The target is a diadenosine tetraphosphate (Ap4A) HIT family hydrolase from Actinomycetes, or possibly one domain of it, with the sequence: MSGCGLCPDGGATPAELAGPALDADGWLAGVLRGYEVPGWFAVFPPRHVESVDALSDGEADELGGALRRLTAAVRSATSCEKVYAVSFGERLPHFHVLIMAVPADLPAELRGAALIGGKDRLNDPAAACDVAQQVAERLRRP

The starting design is a 69-residue minibinder with the sequence: MSEEERDERFREIAREAGRALDERDAAALRRAYRELREFMARYPMSSSQRWRARLLMKLIRERLRELAQ

This is the structural model for those sequences.
Amino acid sequence: MSGCGLCPDGGATPAELAGPALDADGWLAGVLRGYEVPGWFAVFPPRHVESVDALSDGEADELGGALRRLTAAVRSATSCEKVYAVSFGERLPHFHVLIMAVPADLPAELRGAALIGGKDRLNDPAAACDVAQQVAERLRRP
Amino acid sequence: MSEEERDERFREIAREAGRALDERDAAALRRAYRELREFMARYPMSSSQRWRARLLMKLIRERLRELAQ
Repeated sequence: MSGCGLCPDGGATPAELAGPALDADGWLAGVLRGYEVPGWFAVFPPRHVESVDALSDGEADELGGALRRLTAAVRSATSCEKVYAVSFGERLPHFHVLIMAVPADLPAELRGAALIGGKDRLNDPAAACDVAQQVAERLRRP
Repeated sequence: MSEEERDERFREIAREAGRALDERDAAALRRAYRELREFMARYPMSSSQRWRARLLMKLIRERLRELAQ
């Protein structure tokens, strides 16, 4: 879809990703520009849809596996305590789930609903890239 | 020190740093910062341990600046 930053464009990396798009069981995953925090990923279908109820049957059947597999890879790469999964779609209408790793040692003021608002304090593009490479490697394994 | 013992020691230091950040105790924050720095200087660290330590040290510096006002 023209003007959508998460749609693949002729095999090119979606414009909203800070690095390569990863394949998670037919869904795409990647680090969002401006949200370059280690262990944070957007997970989204390649087809432009704007809500979970607009997924095809095949896409809906894949969603749980994609989330489960990405979450396991993220947990393994980061040794995090929790992984949050949220979906808003206000800035980017293309349906996506934000997967956010939460280290055990993160102070309370940055936990829960406050976490996403702390992105600039948590920002580390080099570490986010390193984690994304580890996640990509784990996703390539059966 | 074994890898397991080293990892457990890092977890203890990181947990103490998180607690010091929550309690806003300047002395505890300075101790945690020193312990993180000394651990990073003395032992090999995984990539996840390194960025967690960097994050904690950044948050400690921010909190100490706030407490100094």

The site includes the target's P103–P107 loop, the helical residues A108–L110 that follow it, and a surface formed by P38, T78, R121, L122, D124 and their neighbours. From helix 1 of the binder, A14, L21 and D22 meet the loop. From helix 3, W51, L55, L56 and L59 supply packing, while R52, R54, E62 and R63 form salt bridges with target D105, D124, R121 and E109, respectively. All structures and outcomes here are computed predictions, untested by experiment. Each variant makes replacements in the baseline, the best binder design so far, and is compared with it.

If G18Y/K58D goes ahead, the baseline is predicted to remain by far the better binder. Binder G18 originally grazes target D105, and K58 hydrogen-bonds to the backbone of target R121. The variant cannot be placed reliably on the target. Tyrosine may crowd the loop, and aspartate cannot donate lysine's hydrogen bond, but the effects are not separated.

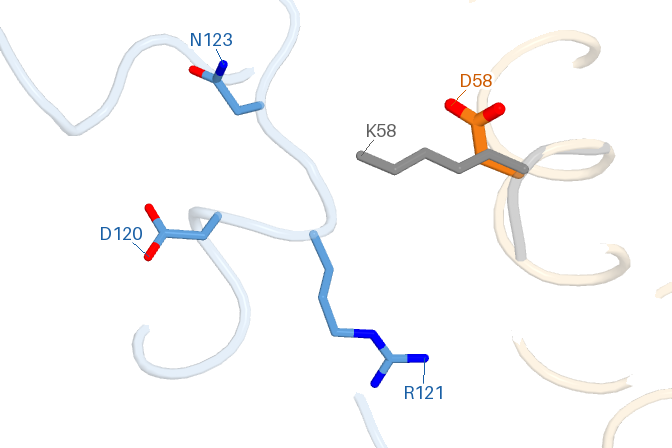
K58D overlaid on the earlier design's pose near target D120, R121 and N123, with the old side chain gray, the new one orange and target residues blue. Here and below, any dashes link polar atoms that lie close in one sampled model; a bond that most other predictions lack is treated as absent in the text.

Following D22E/R24M, the modelled complex is less stable. Binder E22 keeps the contacts with target P107 and the A108 backbone, and loop position 24 has no lasting contact with either side chain. Binder A14 and L56 lose target D105, however, which may reflect a shift along the target loop.

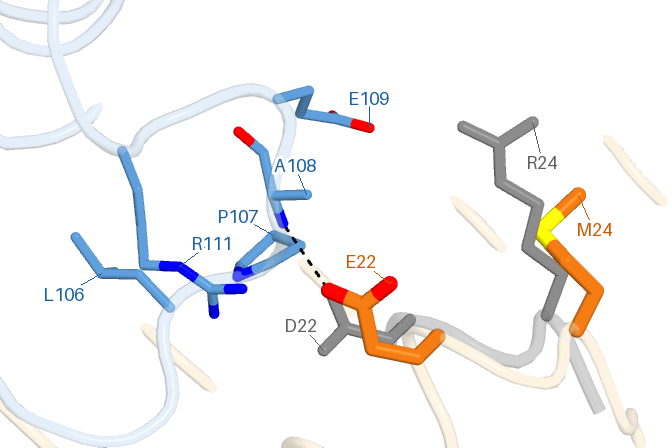
D22E/R24M, shown with target L106–E109 and R111.

D22N/S48Y is classed as affinity-enhancing in the prediction and becomes the baseline. Binder S48 reaches only target T78, whereas Y48 also lies against P38 and V131, plausibly covering a nonpolar patch too wide for serine. N22 retains the hydrogen bond to the target's A108 backbone, and binder S47 gains one to target D130. Neither replacement can be credited alone.

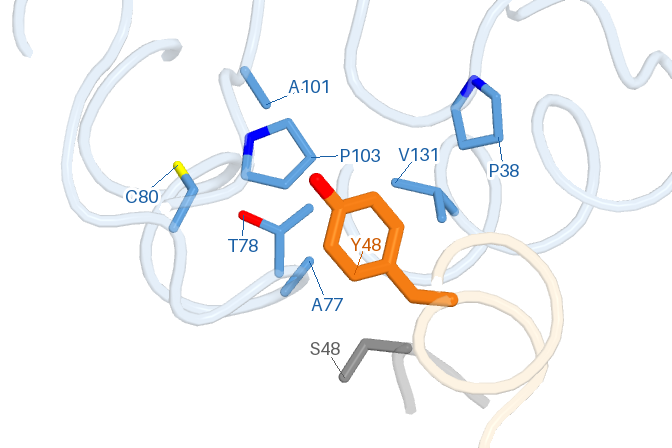
S48Y among target residues including P38, T78 and V131.

In terms of predicted binding, L21K/Y48F is a large step backward. Binder F48 keeps the tyrosine's packing partners, but K21 only brushes target P107, against which leucine rests. Binder N22 also loses its hydrogen bond, and L56 and L59 lose target D105 and L110, respectively. This suggests a loosened hold on the loop, although the missing tyrosine hydroxyl may also matter.

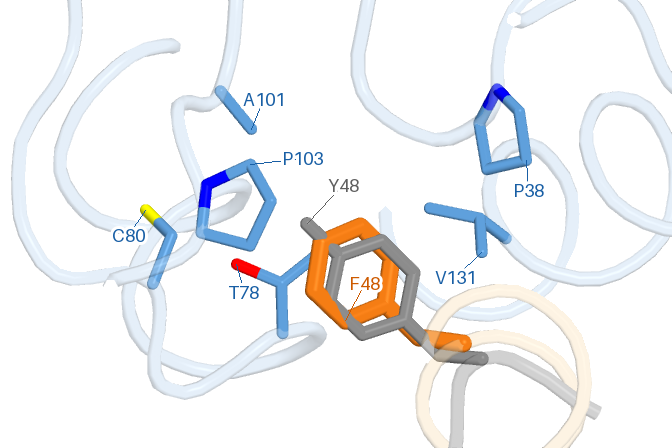
Y48F with target P38, T78, V131 and neighbouring residues.

With S47W/L55W, the variant is expected to fall far short of the baseline. Binder S47 hydrogen-bonds to target D130 and L55 sits against target L122, but no dependable arrangement emerges once both are tryptophan. One or both rings may be too bulky.

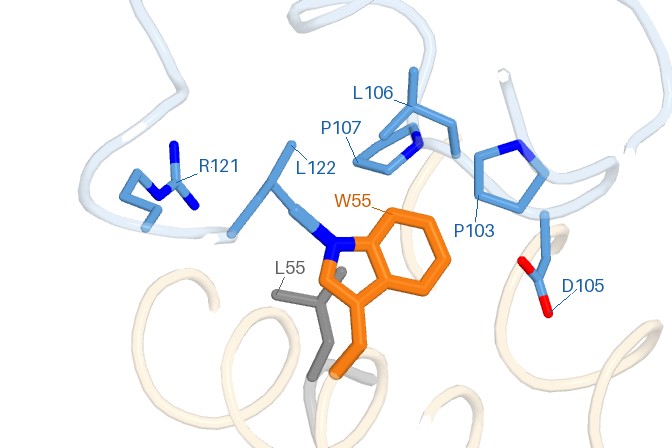
L55W with target R121, L122 and residues of the P103–P107 loop.

After A14I/Y48M, the computed complex is much less stable. Binder I14 contacts target D105 as alanine does, while M48 keeps target T78 but gives up P38 and V131. A flexible methionine probably covers this patch less well than a ring, though a cost from isoleucine cannot be excluded.

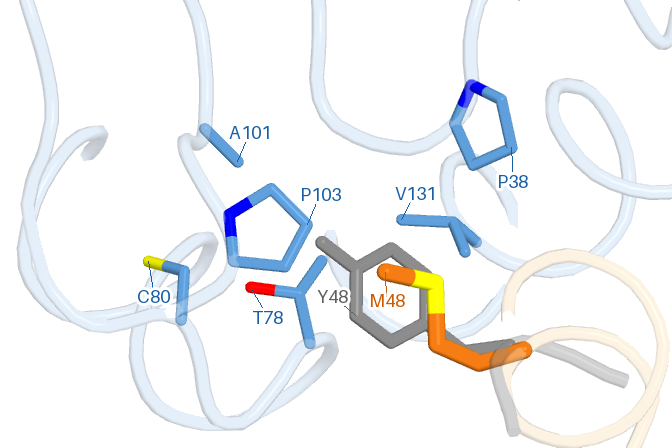
Y48M amid target residues including P38, T78 and V131.

The prediction classes A14V/S47P as roughly affinity-neutral, so the baseline stays. Binder V14 still meets target D105. P47, in helix 3, cannot make serine's hydrogen bond to target D130 but rests against D130 and Q134. Elsewhere, binder W51 gains target A127 and L59 loses target L110, so small gains and losses may cancel.

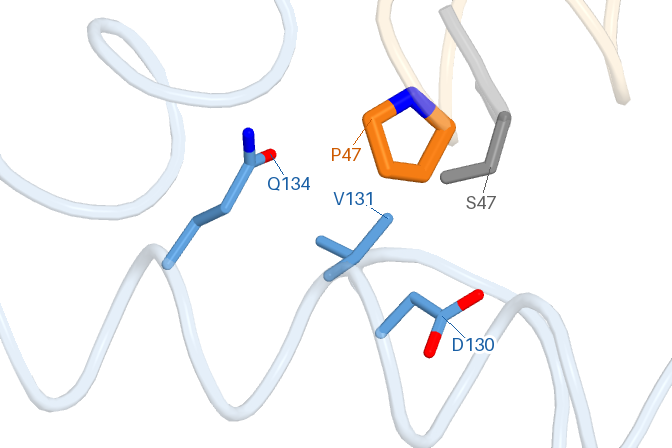
S47P beside target D130, V131 and Q134.

For predicted binding, S47Q/R52H is neither a clear gain nor a loss, and it is not retained. Binder Q47 preserves the hydrogen bond to target D130. H52 gives up the salt bridge with target D105, stays against P103 and hydrogen-bonds to the A104 backbone, which may compensate.

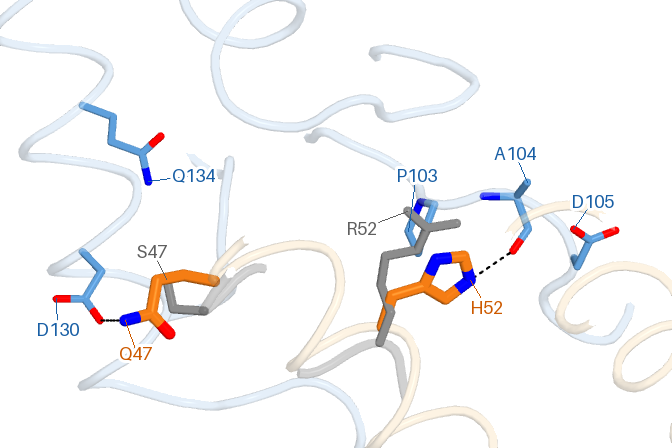
S47Q/R52H with target P103–D105, D130 and Q134.

If N22V/S47N is introduced, the baseline is predicted to bind far better than the variant. Binder V22 has no lasting contact and loses the hydrogen bond to the target's A108 backbone. N47 remains against target D130 but no longer hydrogen-bonds to it. Losing polar anchors on both helices is a likely cause.

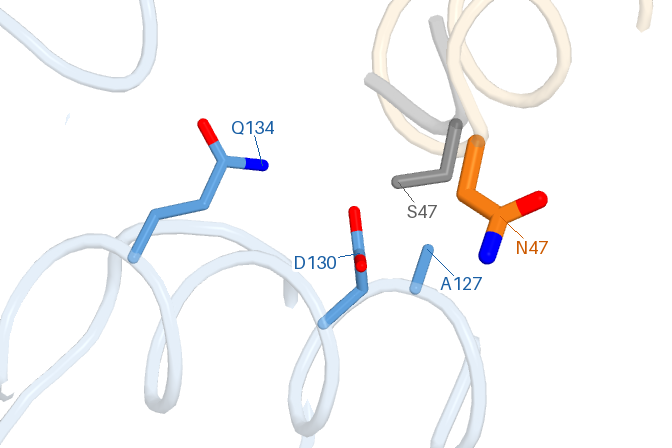
S47N near target A127, D130 and Q134.

Following R52M/L59M, the complex is predicted to be less stable. Binder M59 keeps target P107 and L110 and adds E109. M52 keeps target P103 but loses the D105 salt bridge. Unlike histidine at this position, it makes no substitute hydrogen bond, which may explain the different outcome.

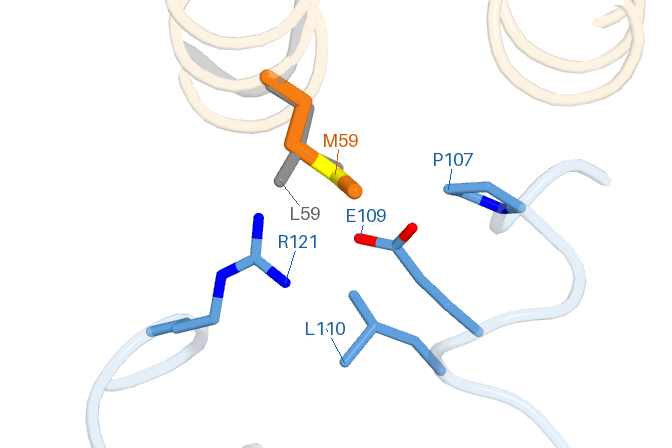
L59M with target P107, E109, L110 and R121.

D7N/L21V is computed to be affinity-enhancing and is carried forward. Binder position 7 has no persistent target contact before or after. V21 stays against target P107, which binder L56 now also reaches, while W51 loses target P103. A smaller nonpolar side chain may let the loop settle closer, although an indirect contribution from N7 remains possible.

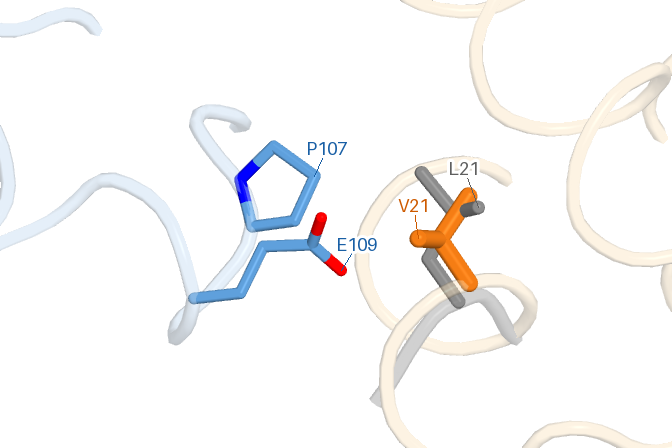
L21V beside target P107 and E109.

In terms of modelled binding, R54Q/L56V is a major setback. Binder Q54 loses the salt bridge with target D124, and the shorter V56 keeps target D105 but no longer reaches P107. Binder N22 also loses that proline. A new salt bridge from binder R52 to target E81 apparently does not make up for these losses.

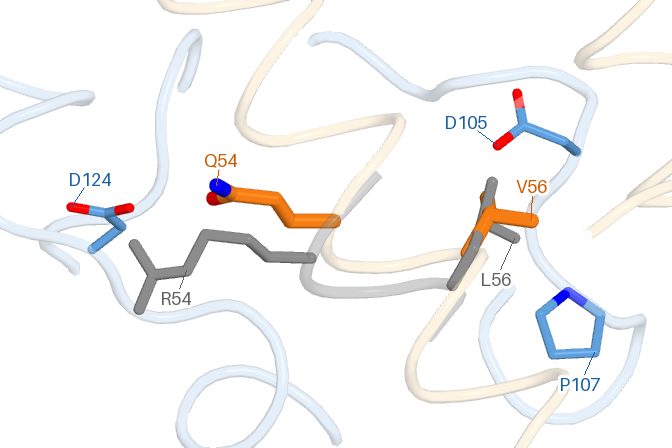
R54Q/L56V with target D105, P107 and D124.

If R15L/L56F is made, the baseline is expected to remain the better binder. Binder R15 skims target D105, and L15 lightly touches E81, A104 and D105. F56 trades target D105 and P107 for L106, while the hydrogen bond from binder N22 moves from the target's A108 backbone to that of D105. The loop appears to be seated differently.

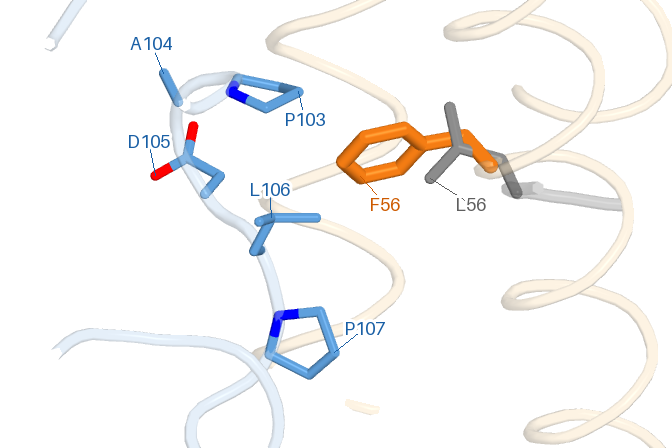
L56F alongside the target's P103–P107 loop.

Following R15L alone, the predicted complex is more stable, and this variant becomes the baseline. In place of arginine's glancing contact with target D105, binder L15 rests against A104, whose methyl group suits a nonpolar partner. The comparison also points to L56F as the harmful replacement in the preceding variant.

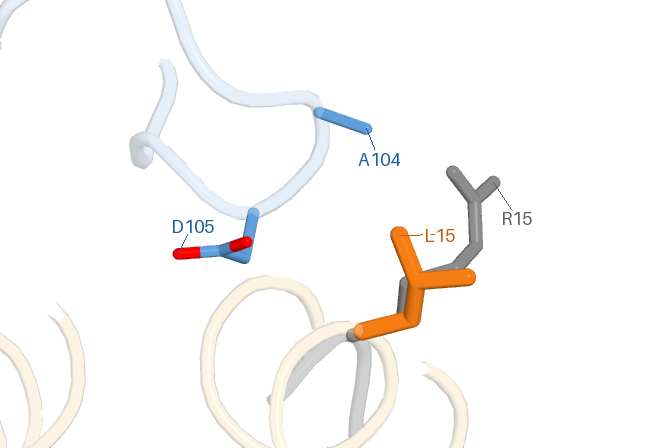
R15L beside target A104 and D105.

N22H/R63I is classed as affinity-reducing in the prediction. Binder H22 touches target A108 but lacks asparagine's backbone hydrogen bond and P107 contact. I63 loses the salt bridge with target E109 and finds no other steady partner. Either loss could account for the decline.

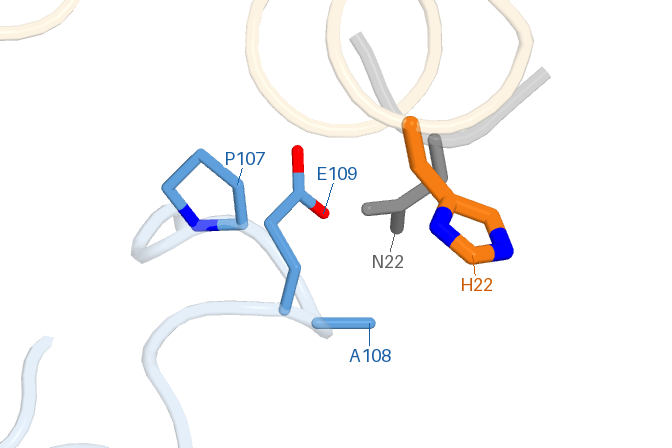
N22H with target P107, A108 and E109.

For predicted binding, G18D is a large step backward. Binder G18 lies just within reach of target D105 and P107, whereas D18 presses against D105. Binder V21 and N22 lose target P107, and the hydrogen bond to the A108 backbone disappears. Added bulk and like-charge repulsion probably push helix 1 off the loop, and crowding would also fit the earlier variant containing G18Y.

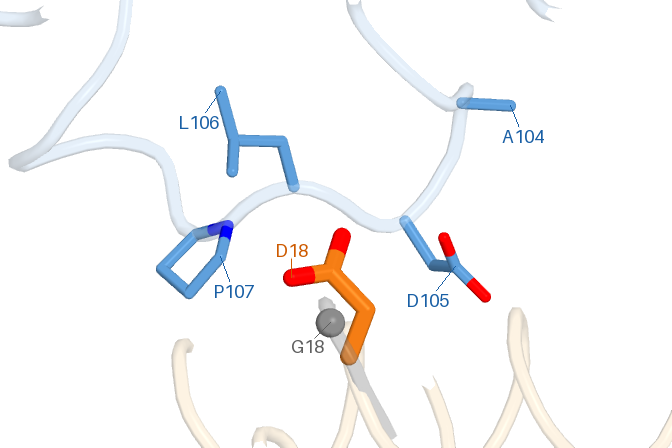
G18D next to target A104–P107.

With W51H/L56F, the baseline is expected to be much the better binder. Binder W51 lies against target V37, P38, L122 and D124 and hydrogen-bonds to the L122 backbone, while L56 meets target D105 and P107. The variant has no trustworthy placement. Histidine probably covers too little of this surface, but L56F is already implicated as unfavourable, so the cost of W51H itself is uncertain.

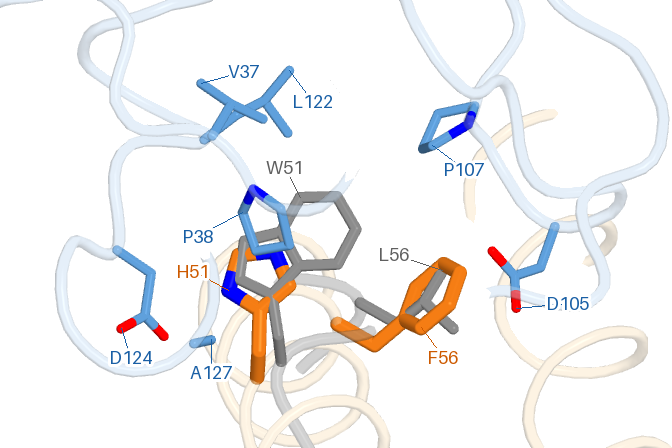
W51H/L56F with target residues including V37, P38, D105, P107 and L122.

The best design overall carries D7N/R15L/L21V/D22N/S48Y, has a confidently modelled interface and is predicted to bind far better than the start. Its sequence is: MSEEERNERFREIALEAGRAVNERDAAALRRAYRELREFMARYPMSSYQRWRARLLMKLIRERLRELAQ

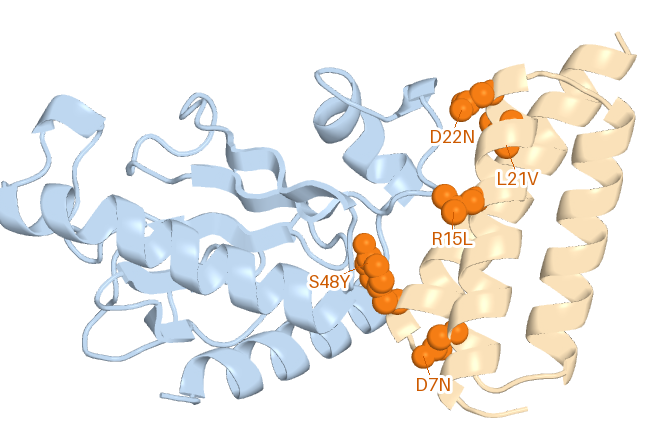
The final complex, with the target pale blue, the binder pale orange and side chains that differ from the start as orange spheres.

The predictions favour a binder that fits closely around the target's P103–P107 loop. On helix 1, this means leucine at 15 against target A104, glycine at 18, a compact nonpolar residue at 21 against target P107, and a residue such as asparagine at 22 that hydrogen-bonds to the target's A108 backbone. Helix 3 completes the fit with leucines at 56 and 59.

Elsewhere on helix 3, they favour tyrosine at 48 over target P38, T78 and V131, with tryptophan at 51 and leucine at 55 against target L122. Binder R54, E62 and R63 complement the charges of target D124, R121 and E109. Position 52 appears to need a polar link to the loop, while 47 accepts serine, glutamine or proline in the combinations tried.

The predictions argue against bulk or negative charge at 18 and phenylalanine at 56. More tentatively, because those replacements come in pairs, they also disfavour lysine at 21, tryptophan at 47 or 55, aspartate at 58, smaller side chains at 48, 51 or 56, and the removal of a salt bridge or backbone hydrogen bond with nothing in its place.